Student: The target is a DNA-binding helix-turn-helix protein from Levilactobacillus: MIELDLRLIKSRRIELKLTQQDMADYLDMGSKANYSRYESGKYAFDANTIPMLHKVLGIPITKLFTQKVTDSETIASTEEVS

The starting antibody Fv, numbered sequentially along each chain, is: VH: QVQLQESGPGLVKPSETLSLTCTVSGGLEQWWLQAWGWIRQPPGKGLEWIGSISAEGITEYNPSLKSRVTISVDTSKNQFSLKMNSMTAADTAVYYCARVKPSRAALLGRPFASAFDYWGQGTLVTVSS VL: QSALTQPPSVSGAPGQRVAISCTGSSANIGGGNKVHWYQQLPRTAPKLLIYGNDKRPSGVPDRFSGSQSGTSASLVITGLQPEDEADYFCQSGDSSLNAAVFGTGTKVTVL

Computed backbone of the complex, before any changes:
């Protein structure tokens, strides 16, 4: 399964020195607490948010996703970081 | 932190063209999110939006001024500019440059709906013979 | 061009609460455009005070708050202080004009 790469999203936000409130403002999510639930993986970003993540973070759309890996690769790709 | 600084003449003769430049420092790491605006304030009066420009050079203008206003950007110099032709005494005002605060509206192509989060100190332009 | 309507002036004693209205139309505030507020101290540039209806930028005291309902918005200052004496402007996008529109301005006087 192809999913958003939440680790990349978080690391790019930090690299750009954007706060979670900044992201909430760009994505019209109200508060940093709400954005935080998406970045941590508690909530899934909507498909309509993907173009905005691309624009805000400067990440090519093709790089925003990971592919769900086979059993031999599961350990390296299934860990999430907040 | 973002800083903006207006430069240009303080006196313009009637019918001539005003030319102002705004130099931007700081906050340029997200250049693709940047947009800037020009706002003016006649002495003792309120604020009037003149227009805005994105880093890619896409412009928006106040419909009442559009026929005589040109805003341009030079990202290599961190500058954007205002030209307003056919100046009259009614155009005497303090002219401010400002940064458009990034927002969902701005990303969807409606930066006119966004706030202006950083302002220059303003420059008085007097139109007088 | 239409402006957003504000009262010309409001006043209060130190420590009191004042409220400033900003009235628009369905083309701007009533159409879902967010409202922003600016404080302009005498002979200075405007400073962003509230954005997105109710959010404070860093460094703005929490005695300033904003709200929006219908075609109108409100800025409330609690615990009024002498340094709050300034002009206050609201701003919204206007979808019929594709333009930013400012309010008419409100002078706050501290008695």
């Amino acid at each position: 399964m192809i999913e958003l790469d939440l680790r990349l999203i978080k690391s790019r936000r930090i690299e750009l020195k954007l706060t979670q409130q900044d992201m909430a403002d760009y994505l019209d999510m109200g508060s940093k607490a709400n954005y935080s639930r998406y970045e941590s993986g508690k909530y899934a970003f909507d498909a309509n948010t993907i173009p905005m993540l691309h624009k805000v973070l400067g990440i090519p759309i093709t790089k925003l996703f990971t592919q769900k890996v086979t059993d031999s690769e599961t350990i390296a790709s299934t860990e999430e970081v907040s | 932190q973002v800083q903006l600084q207006e430069s240009g003449p303080g006196l313009v003769k009637p019918s001539e063209t005003l030319s102002l430049t705004c130099t931007v420092s700081g906050g340029l790491e997200q250049w693709w999110l940047q947009a800037w605006g020009w706002i003016r304030q006649p002495p003792g009066k309120g604020l009037e939006w003149i227009g805005s420009i994105s880093a890619e050079g896409i412009t928006e203008y106040n419909p009442s001024l559009k026929s005589r206003v040109t805003i341009s950007v030079d990202t290599s110099k961190n500058q954007f500019s205002l030209k307003m032709n056919s100046m009259t005494a009614a155009d005497t005002a303090v002219y401010y440059c400002a940064r458009v605060k990034p927002s969902r509206a701005a990303l969807l192509g409606r930066p006119f709906a966004s706030a202006f989060d950083y302002w220059g100190q303003g420059t008085l332009v007097t139109v007088s013979s | 061009q239409s402006a957003l309507t504000q009262p010309p002036s409001v006043s209060g004693a130190p420590g009191q609460r004042v409220a400033i209205s900003c009235t628009g139309s369905s083309a701007n505030i009533g159409g879902g455009n967010k409202v922003h507020w600016y404080q302009q101290l005498p002979r200075t540039a405007p400073k962003l005070l509230i954005y997105g209806n109710d959010k404070r930028p860093s460094g703005v005291p929490d005695r300033f708050s904003g709200s929006q309902s219908g075609t109108s918005a409100s800025l409330v200052i609690t615990g009024l202080q002498p340094e709050d004496e300034a002009d206050y402007f609201c701003q919204s996008g206007d979808s019929s004009l594709n333009a930013a529109v400012f309010g008419t301005g409100t002078k706050v006087t501290v008695l």

Tutor: Every effect described here rests on a computed assessment of a predicted interface, so neither structures nor outcomes are measured.

Student: The first step is light Y51Q, at a framework tyrosine that lies against target Asp25 and hydrogen-bonds to it. Is this version predicted to bind better than the starting template?

Tutor: No, it's predicted to be a poorer binder. Its placement is too uncertain to describe new contacts, but glutamine probably cannot replace the ring's packing.

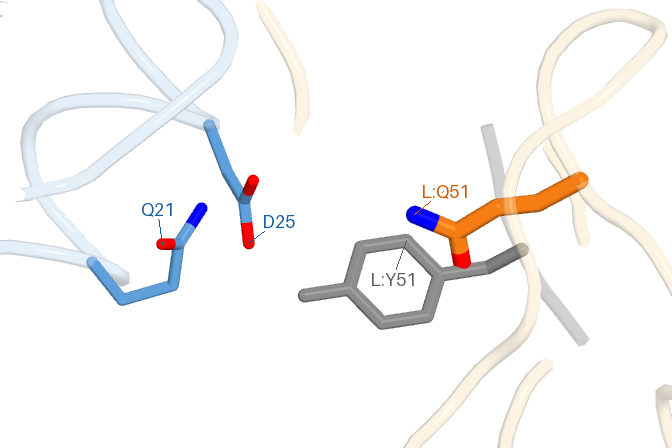
Light Y51Q near target Gln21 and Asp25, with the old side chain gray, the new one orange and target residues blue. These views use one predicted model apiece and draw its polar contacts as dashes; the description keeps to bonds found in a majority of the models.

Student: Heavy Arg104, in CDR-H3, touches target Asp28 and pairs backbone to backbone with target Tyr26. Is R104Y stronger or weaker than the template?

Tutor: Neither, it's predicted to be about on par, so the template stays. The backbone bond moves to target Asp25, and the tyrosine covers target Tyr26, Leu27, Asp28 and Met52. Broader contact alone apparently earns nothing here.

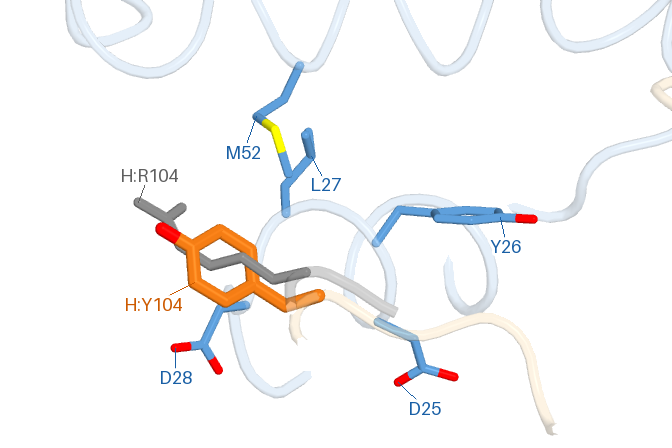
Heavy R104Y with target Asp25, Tyr26, Leu27, Asp28 and Met52.

Student: Heavy E56D in CDR-H2 and P111F in CDR-H3 replace residues with no lasting target contact. Do they reduce binding?

Tutor: No, predicted binding holds, and neither is kept. Neither new residue engages the target, which probably explains the indifference.

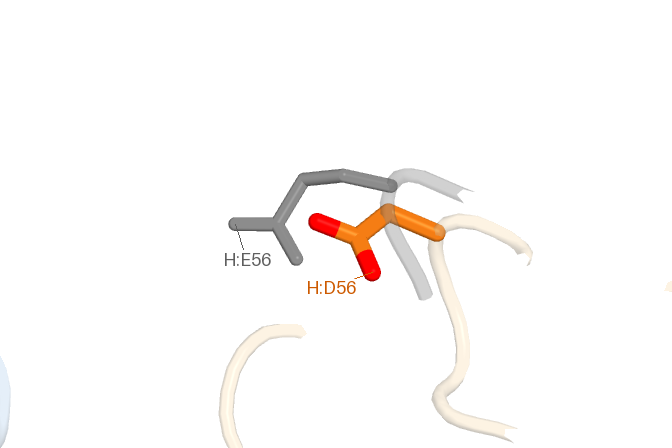
Heavy E56D, with no target residue near enough to draw.

Student: Heavy P102W replaces a proline resting on target Tyr26, and heavy R104I replaces the arginine beside target Asp28. Is this version better?

Tutor: No, it's a far poorer binder in the prediction, with no reliable pose. Tryptophan may be too bulky for the proline's place, though either substitution could be responsible.

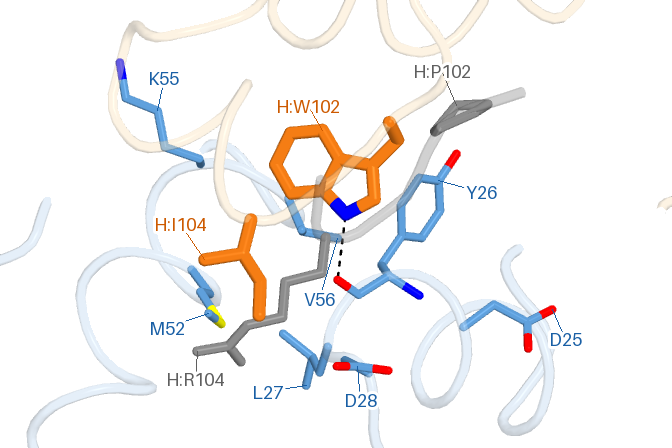
Heavy P102W and R104I with target Asp25, Tyr26, Leu27, Asp28, Met52, Lys55 and Val56.

Student: Heavy Trp32, in CDR-H1, touches target Leu16 and Gly58 and hydrogen-bonds to the target backbone at Lys55 and Val56. Heavy Leu107 sits on target Tyr26 and Met52, its backbone bonded to target Lys55. Is W32M with L107E stronger or weaker?

Tutor: Much weaker, by prediction, and it cannot be placed with confidence. Losing the indole and bringing a charge onto a hydrophobic patch are both plausible costs.

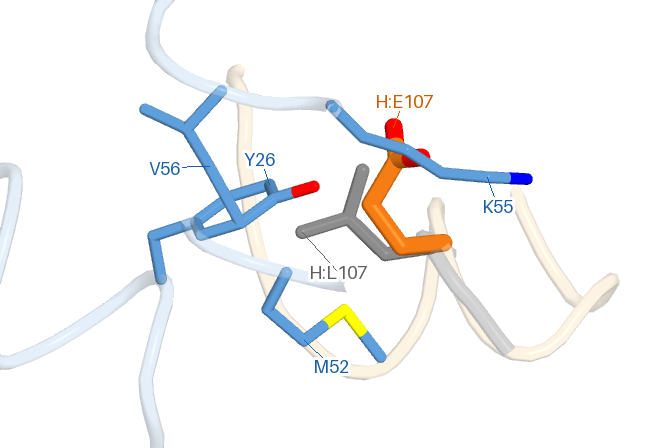
Heavy L107E with target Tyr26, Met52, Lys55 and Val56.

Student: Heavy L107Q changes that same leucine, alongside heavy S103F, where serine only grazes target Asp25 and Tyr26. Does the pair reduce binding?

Tutor: Yes, it reduces predicted binding. The pose is uncertain, but glutamine may suit the hydrophobic patch poorly, or phenylalanine may crowd the loop.

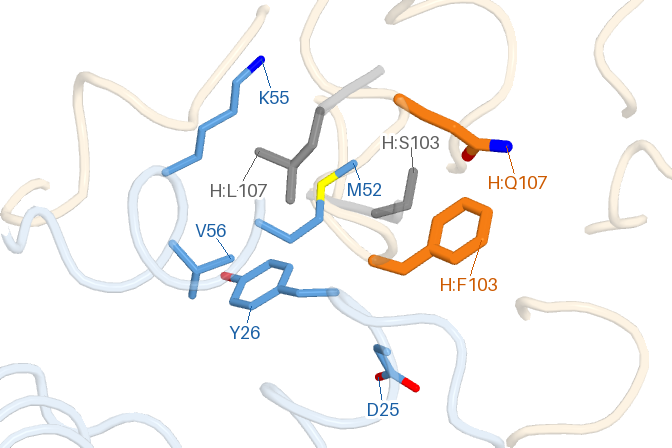
Heavy S103F and L107Q laid onto the earlier design's pose, with target Asp25, Tyr26, Met52, Lys55 and Val56.

Student: What about heavy L107W with heavy K101H, whose lysine just brushes target Asp25? Is that a better binder?

Tutor: No, it's modelled as a poorer one, without trustworthy contacts. Losing a positive charge near the aspartate could matter, as could the larger side chain at heavy 107.

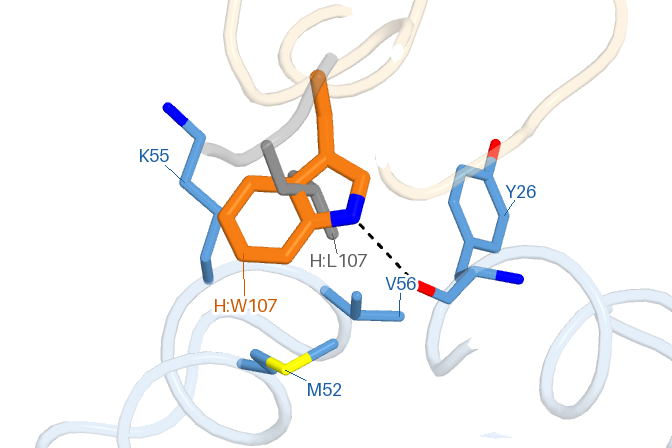
Heavy L107W with target Tyr26, Met52, Lys55 and Val56.

Student: Heavy E60N changes a CDR-H2 residue with no stable contact, and heavy R104K changes the arginine at target Tyr26 and Asp28. Stronger or weaker?

Tutor: Stronger, in the prediction, and both substitutions enter the template. Heavy Lys104 still touches target Asp28, while its backbone now pairs with target Asp25. That switch also occurs with R104Y, without benefit, so it is an incomplete explanation. Lysine may fit better, or removing heavy Glu60's charge may help against an acidic site.

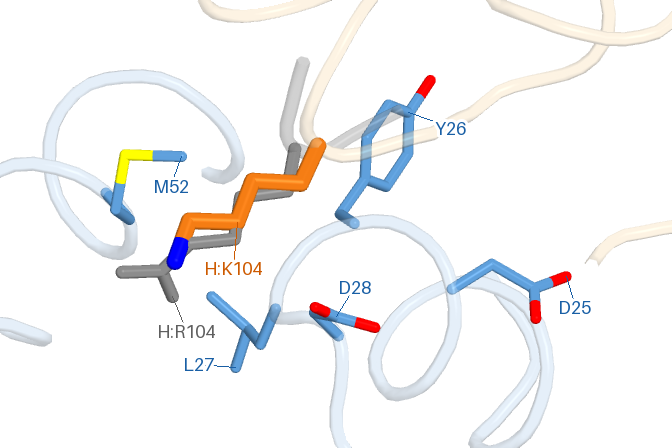
Heavy R104K with target Asp25, Tyr26, Leu27, Asp28 and Met52.

Student: Heavy Gln34, in CDR-H1, has no consistent target contact. Does Q34R reduce binding?

Tutor: No, it greatly increases predicted binding and joins the template. The arginine only skims target Tyr26. Heavy Glu29 gains contact with target Lys17 and heavy Gln30 bonds to that lysine's backbone, while heavy Trp32 loses its bond to target Lys55. The benefit may be indirect, through a resettled loop or added positive charge.

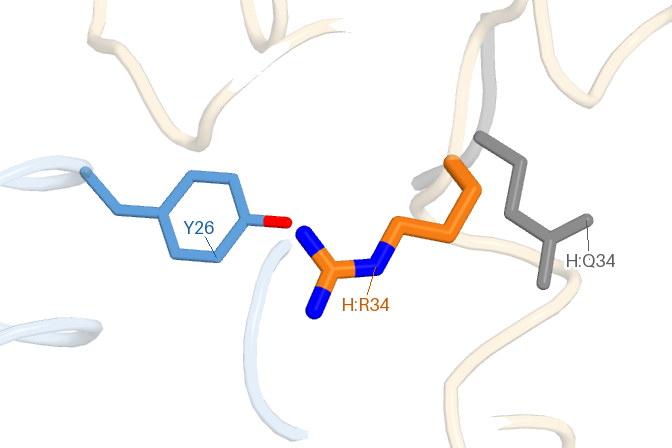
Heavy Q34R with target Tyr26.

Student: Heavy S103N, alone, replaces the serine grazing target Asp25 and Tyr26. Is this version better?

Tutor: No, it's predicted to be far poorer. Asparagine grazes the same residues, but heavy Glu29 loses a salt bridge to target Lys17, and heavy Leu107 trades contact with target Val56 for a bond to target Lys55. A larger residue here perhaps shifts the whole fit.

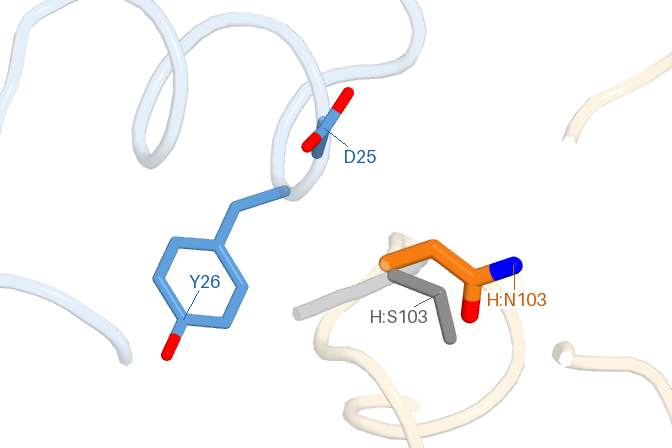
Heavy S103N with target Asp25 and Tyr26.

Student: Heavy Leu33 now touches target Leu18, Tyr26 and Val56, and heavy Leu107 touches target Tyr26, Met52, Lys55 and Val56. Is L33F with L107W stronger or weaker?

Tutor: Neither, the computed result is about level, and the template stays. The phenylalanine meets target Leu18, Lys55 and Val56, and the tryptophan meets target Pro51, Met52 and Lys55. Both leave target Tyr26, and contacts with target Lys17 go, but heavy Lys101 gains a salt bridge to target Asp22. Gains and losses seem to cancel.

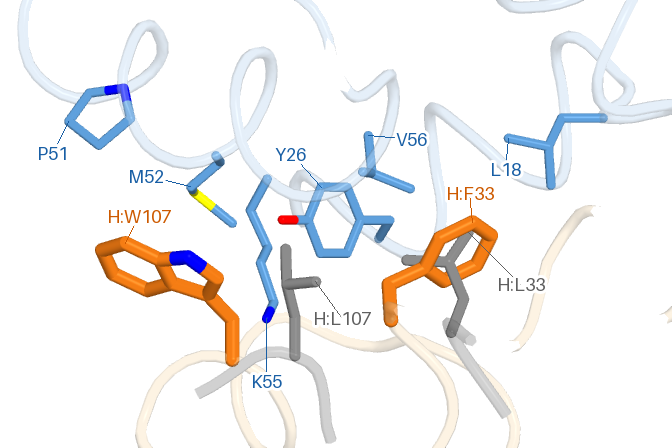
Heavy L33F and L107W with target Leu18, Tyr26, Pro51, Met52, Lys55 and Val56.

Student: Light Y51H puts a different ring in place of the tyrosine bonded to target Asp25. Does it reduce binding?

Tutor: Yes, modelled binding falls. Histidine keeps no steady contact, probably because it lacks the reach of tyrosine's hydroxyl.

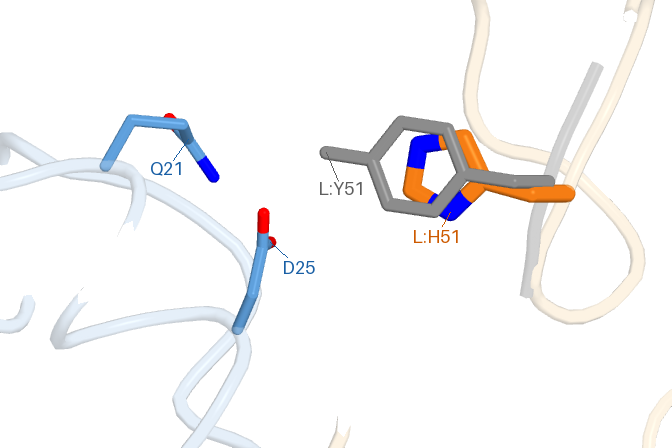
Light Y51H with target Gln21 and Asp25.

Student: Heavy P102K replaces the proline on target Tyr26. Is that a better binder?

Tutor: No, they're predicted to be on par, so proline stays. Lysine keeps that contact and adds a salt bridge to target Asp22, perhaps offset by heavy Leu108 leaving target Met52.

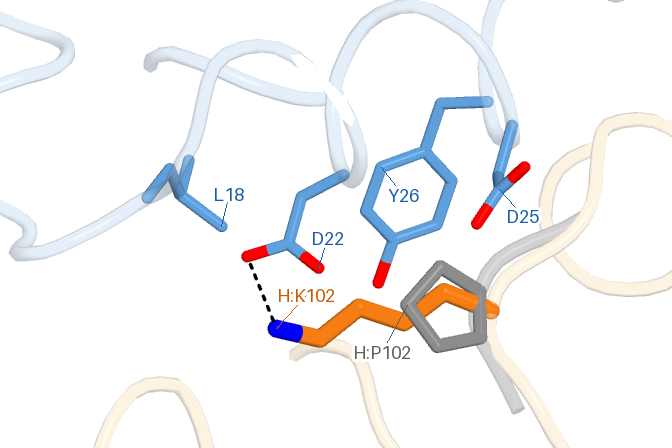
Heavy P102K with target Leu18, Asp22, Asp25 and Tyr26.

Student: Light Y51M swaps the tyrosine on target Asp25 for methionine. Stronger or weaker?

Tutor: Far weaker, as predicted here. Methionine makes no lasting target contact, and its inability to donate a hydrogen bond to the aspartate is a likely reason.

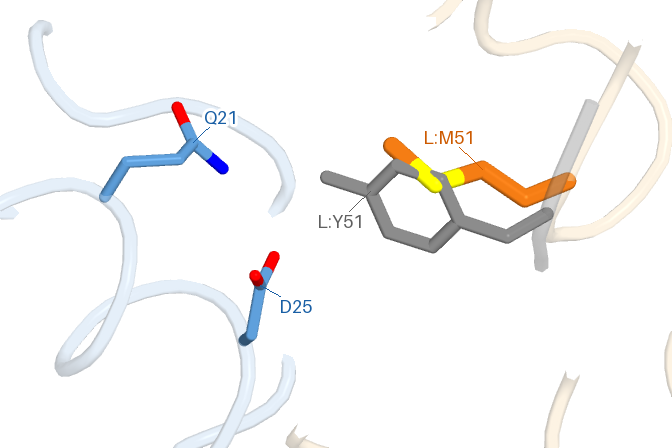
Light Y51M with target Gln21 and Asp25.

Student: Heavy Trp31, in CDR-H1, has no stable contact with the target. Does W31F reduce binding?

Tutor: No, it increases predicted binding, and the template takes it. Phenylalanine also stays off the target, but heavy Pro102 reaches target Asp22 and the backbone of heavy Leu107 bonds to target Lys55. The smaller ring may let neighbouring loops settle, though the contacts don't establish that.

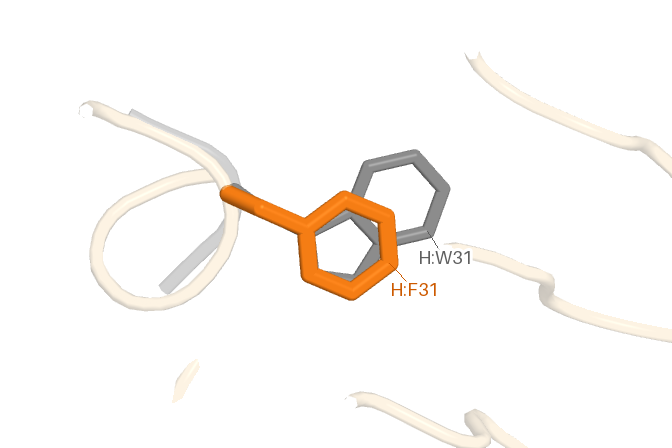
Heavy W31F, with no target residue near enough to draw.

Student: This step pairs light Y51R, at the tyrosine on target Asp25, with light K55D, at a CDR-L2 lysine lying against target Gly30. Is this version better?

Tutor: No, it's expected to bind far more poorly. Neither new residue holds a contact, and heavy Trp32 leaves target Leu57 and Gly58, despite new polar contacts elsewhere. Losing the tyrosine probably hurts, and the added aspartate may be repelled by the target's acidic residues.

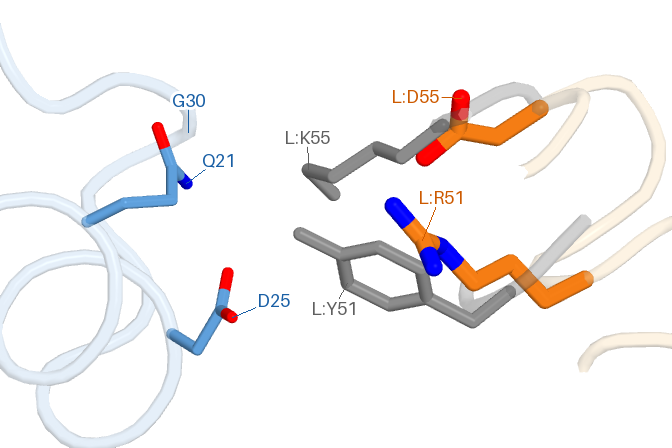
Light Y51R and K55D with target Gln21, Asp25 and Gly30.

Student: Heavy Gln30 hydrogen-bonds to the target backbone at Leu16 and Lys17 and rests on target Leu18. Is Q30N stronger or weaker?

Tutor: Weaker, according to the prediction. Asparagine keeps the other contacts but loses the bond to target Lys17, presumably because it is one carbon shorter.

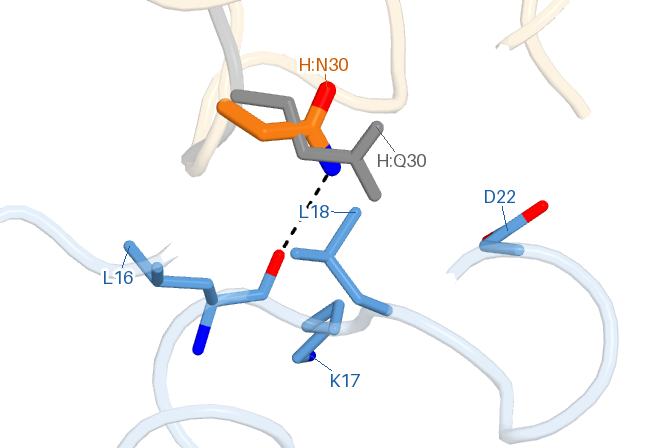
Heavy Q30N with target Leu16, Lys17, Leu18 and Asp22.

Student: Which design comes out best overall?

Tutor: The one carrying heavy W31F, Q34R, E60N and R104K, which has a confidently modelled interface and is predicted to bind far better than the start: VH: QVQLQESGPGLVKPSETLSLTCTVSGGLEQFWLRAWGWIRQPPGKGLEWIGSISAEGITNYNPSLKSRVTISVDTSKNQFSLKMNSMTAADTAVYYCARVKPSKAALLGRPFASAFDYWGQGTLVTVSS VL: QSALTQPPSVSGAPGQRVAISCTGSSANIGGGNKVHWYQQLPRTAPKLLIYGNDKRPSGVPDRFSGSQSGTSASLVITGLQPEDEADYFCQSGDSSLNAAVFGTGTKVTVL

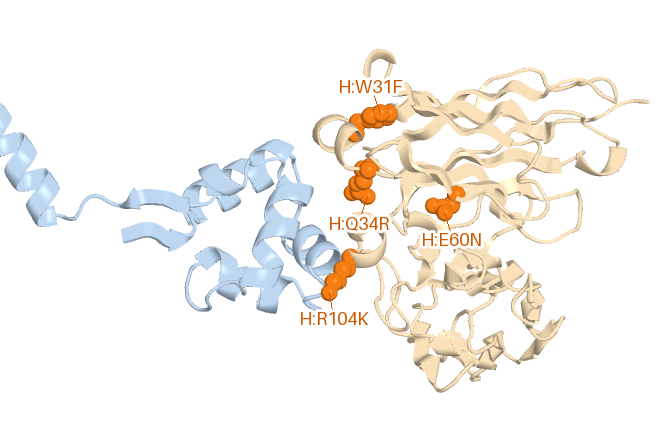
The whole final complex, with the target pale blue, the binder pale orange and side chains that differ from the start as orange spheres.

Student: What does this target want from a binder?

Tutor: The predictions favor hydrophobic cover bordered by well-placed polar groups. Heavy Leu33, Pro102 and Leu107 gather around target Tyr26, while heavy Trp32 covers target Leu16, Leu57 and Gly58. Heavy Glu29 lies against target Leu16 and Lys17, and heavy Gln30 has the length to bond to both backbones. Target Asp25 takes a hydrogen bond from light Tyr51, a salt bridge from heavy Lys101 and a backbone bond from heavy Lys104. Arginine at heavy 34 and phenylalanine at heavy 31 are favored despite little or no direct contact.

The predictions argue against replacing light Tyr51, shortening heavy Gln30 or enlarging heavy Ser103. Polar residues at heavy 107 also look unfavorable, though they appear only in paired substitutions. Tyrosine at heavy 104, lysine at heavy 102, and aromatics at heavy 33 and 107 together are tolerated, but bring no predicted gain.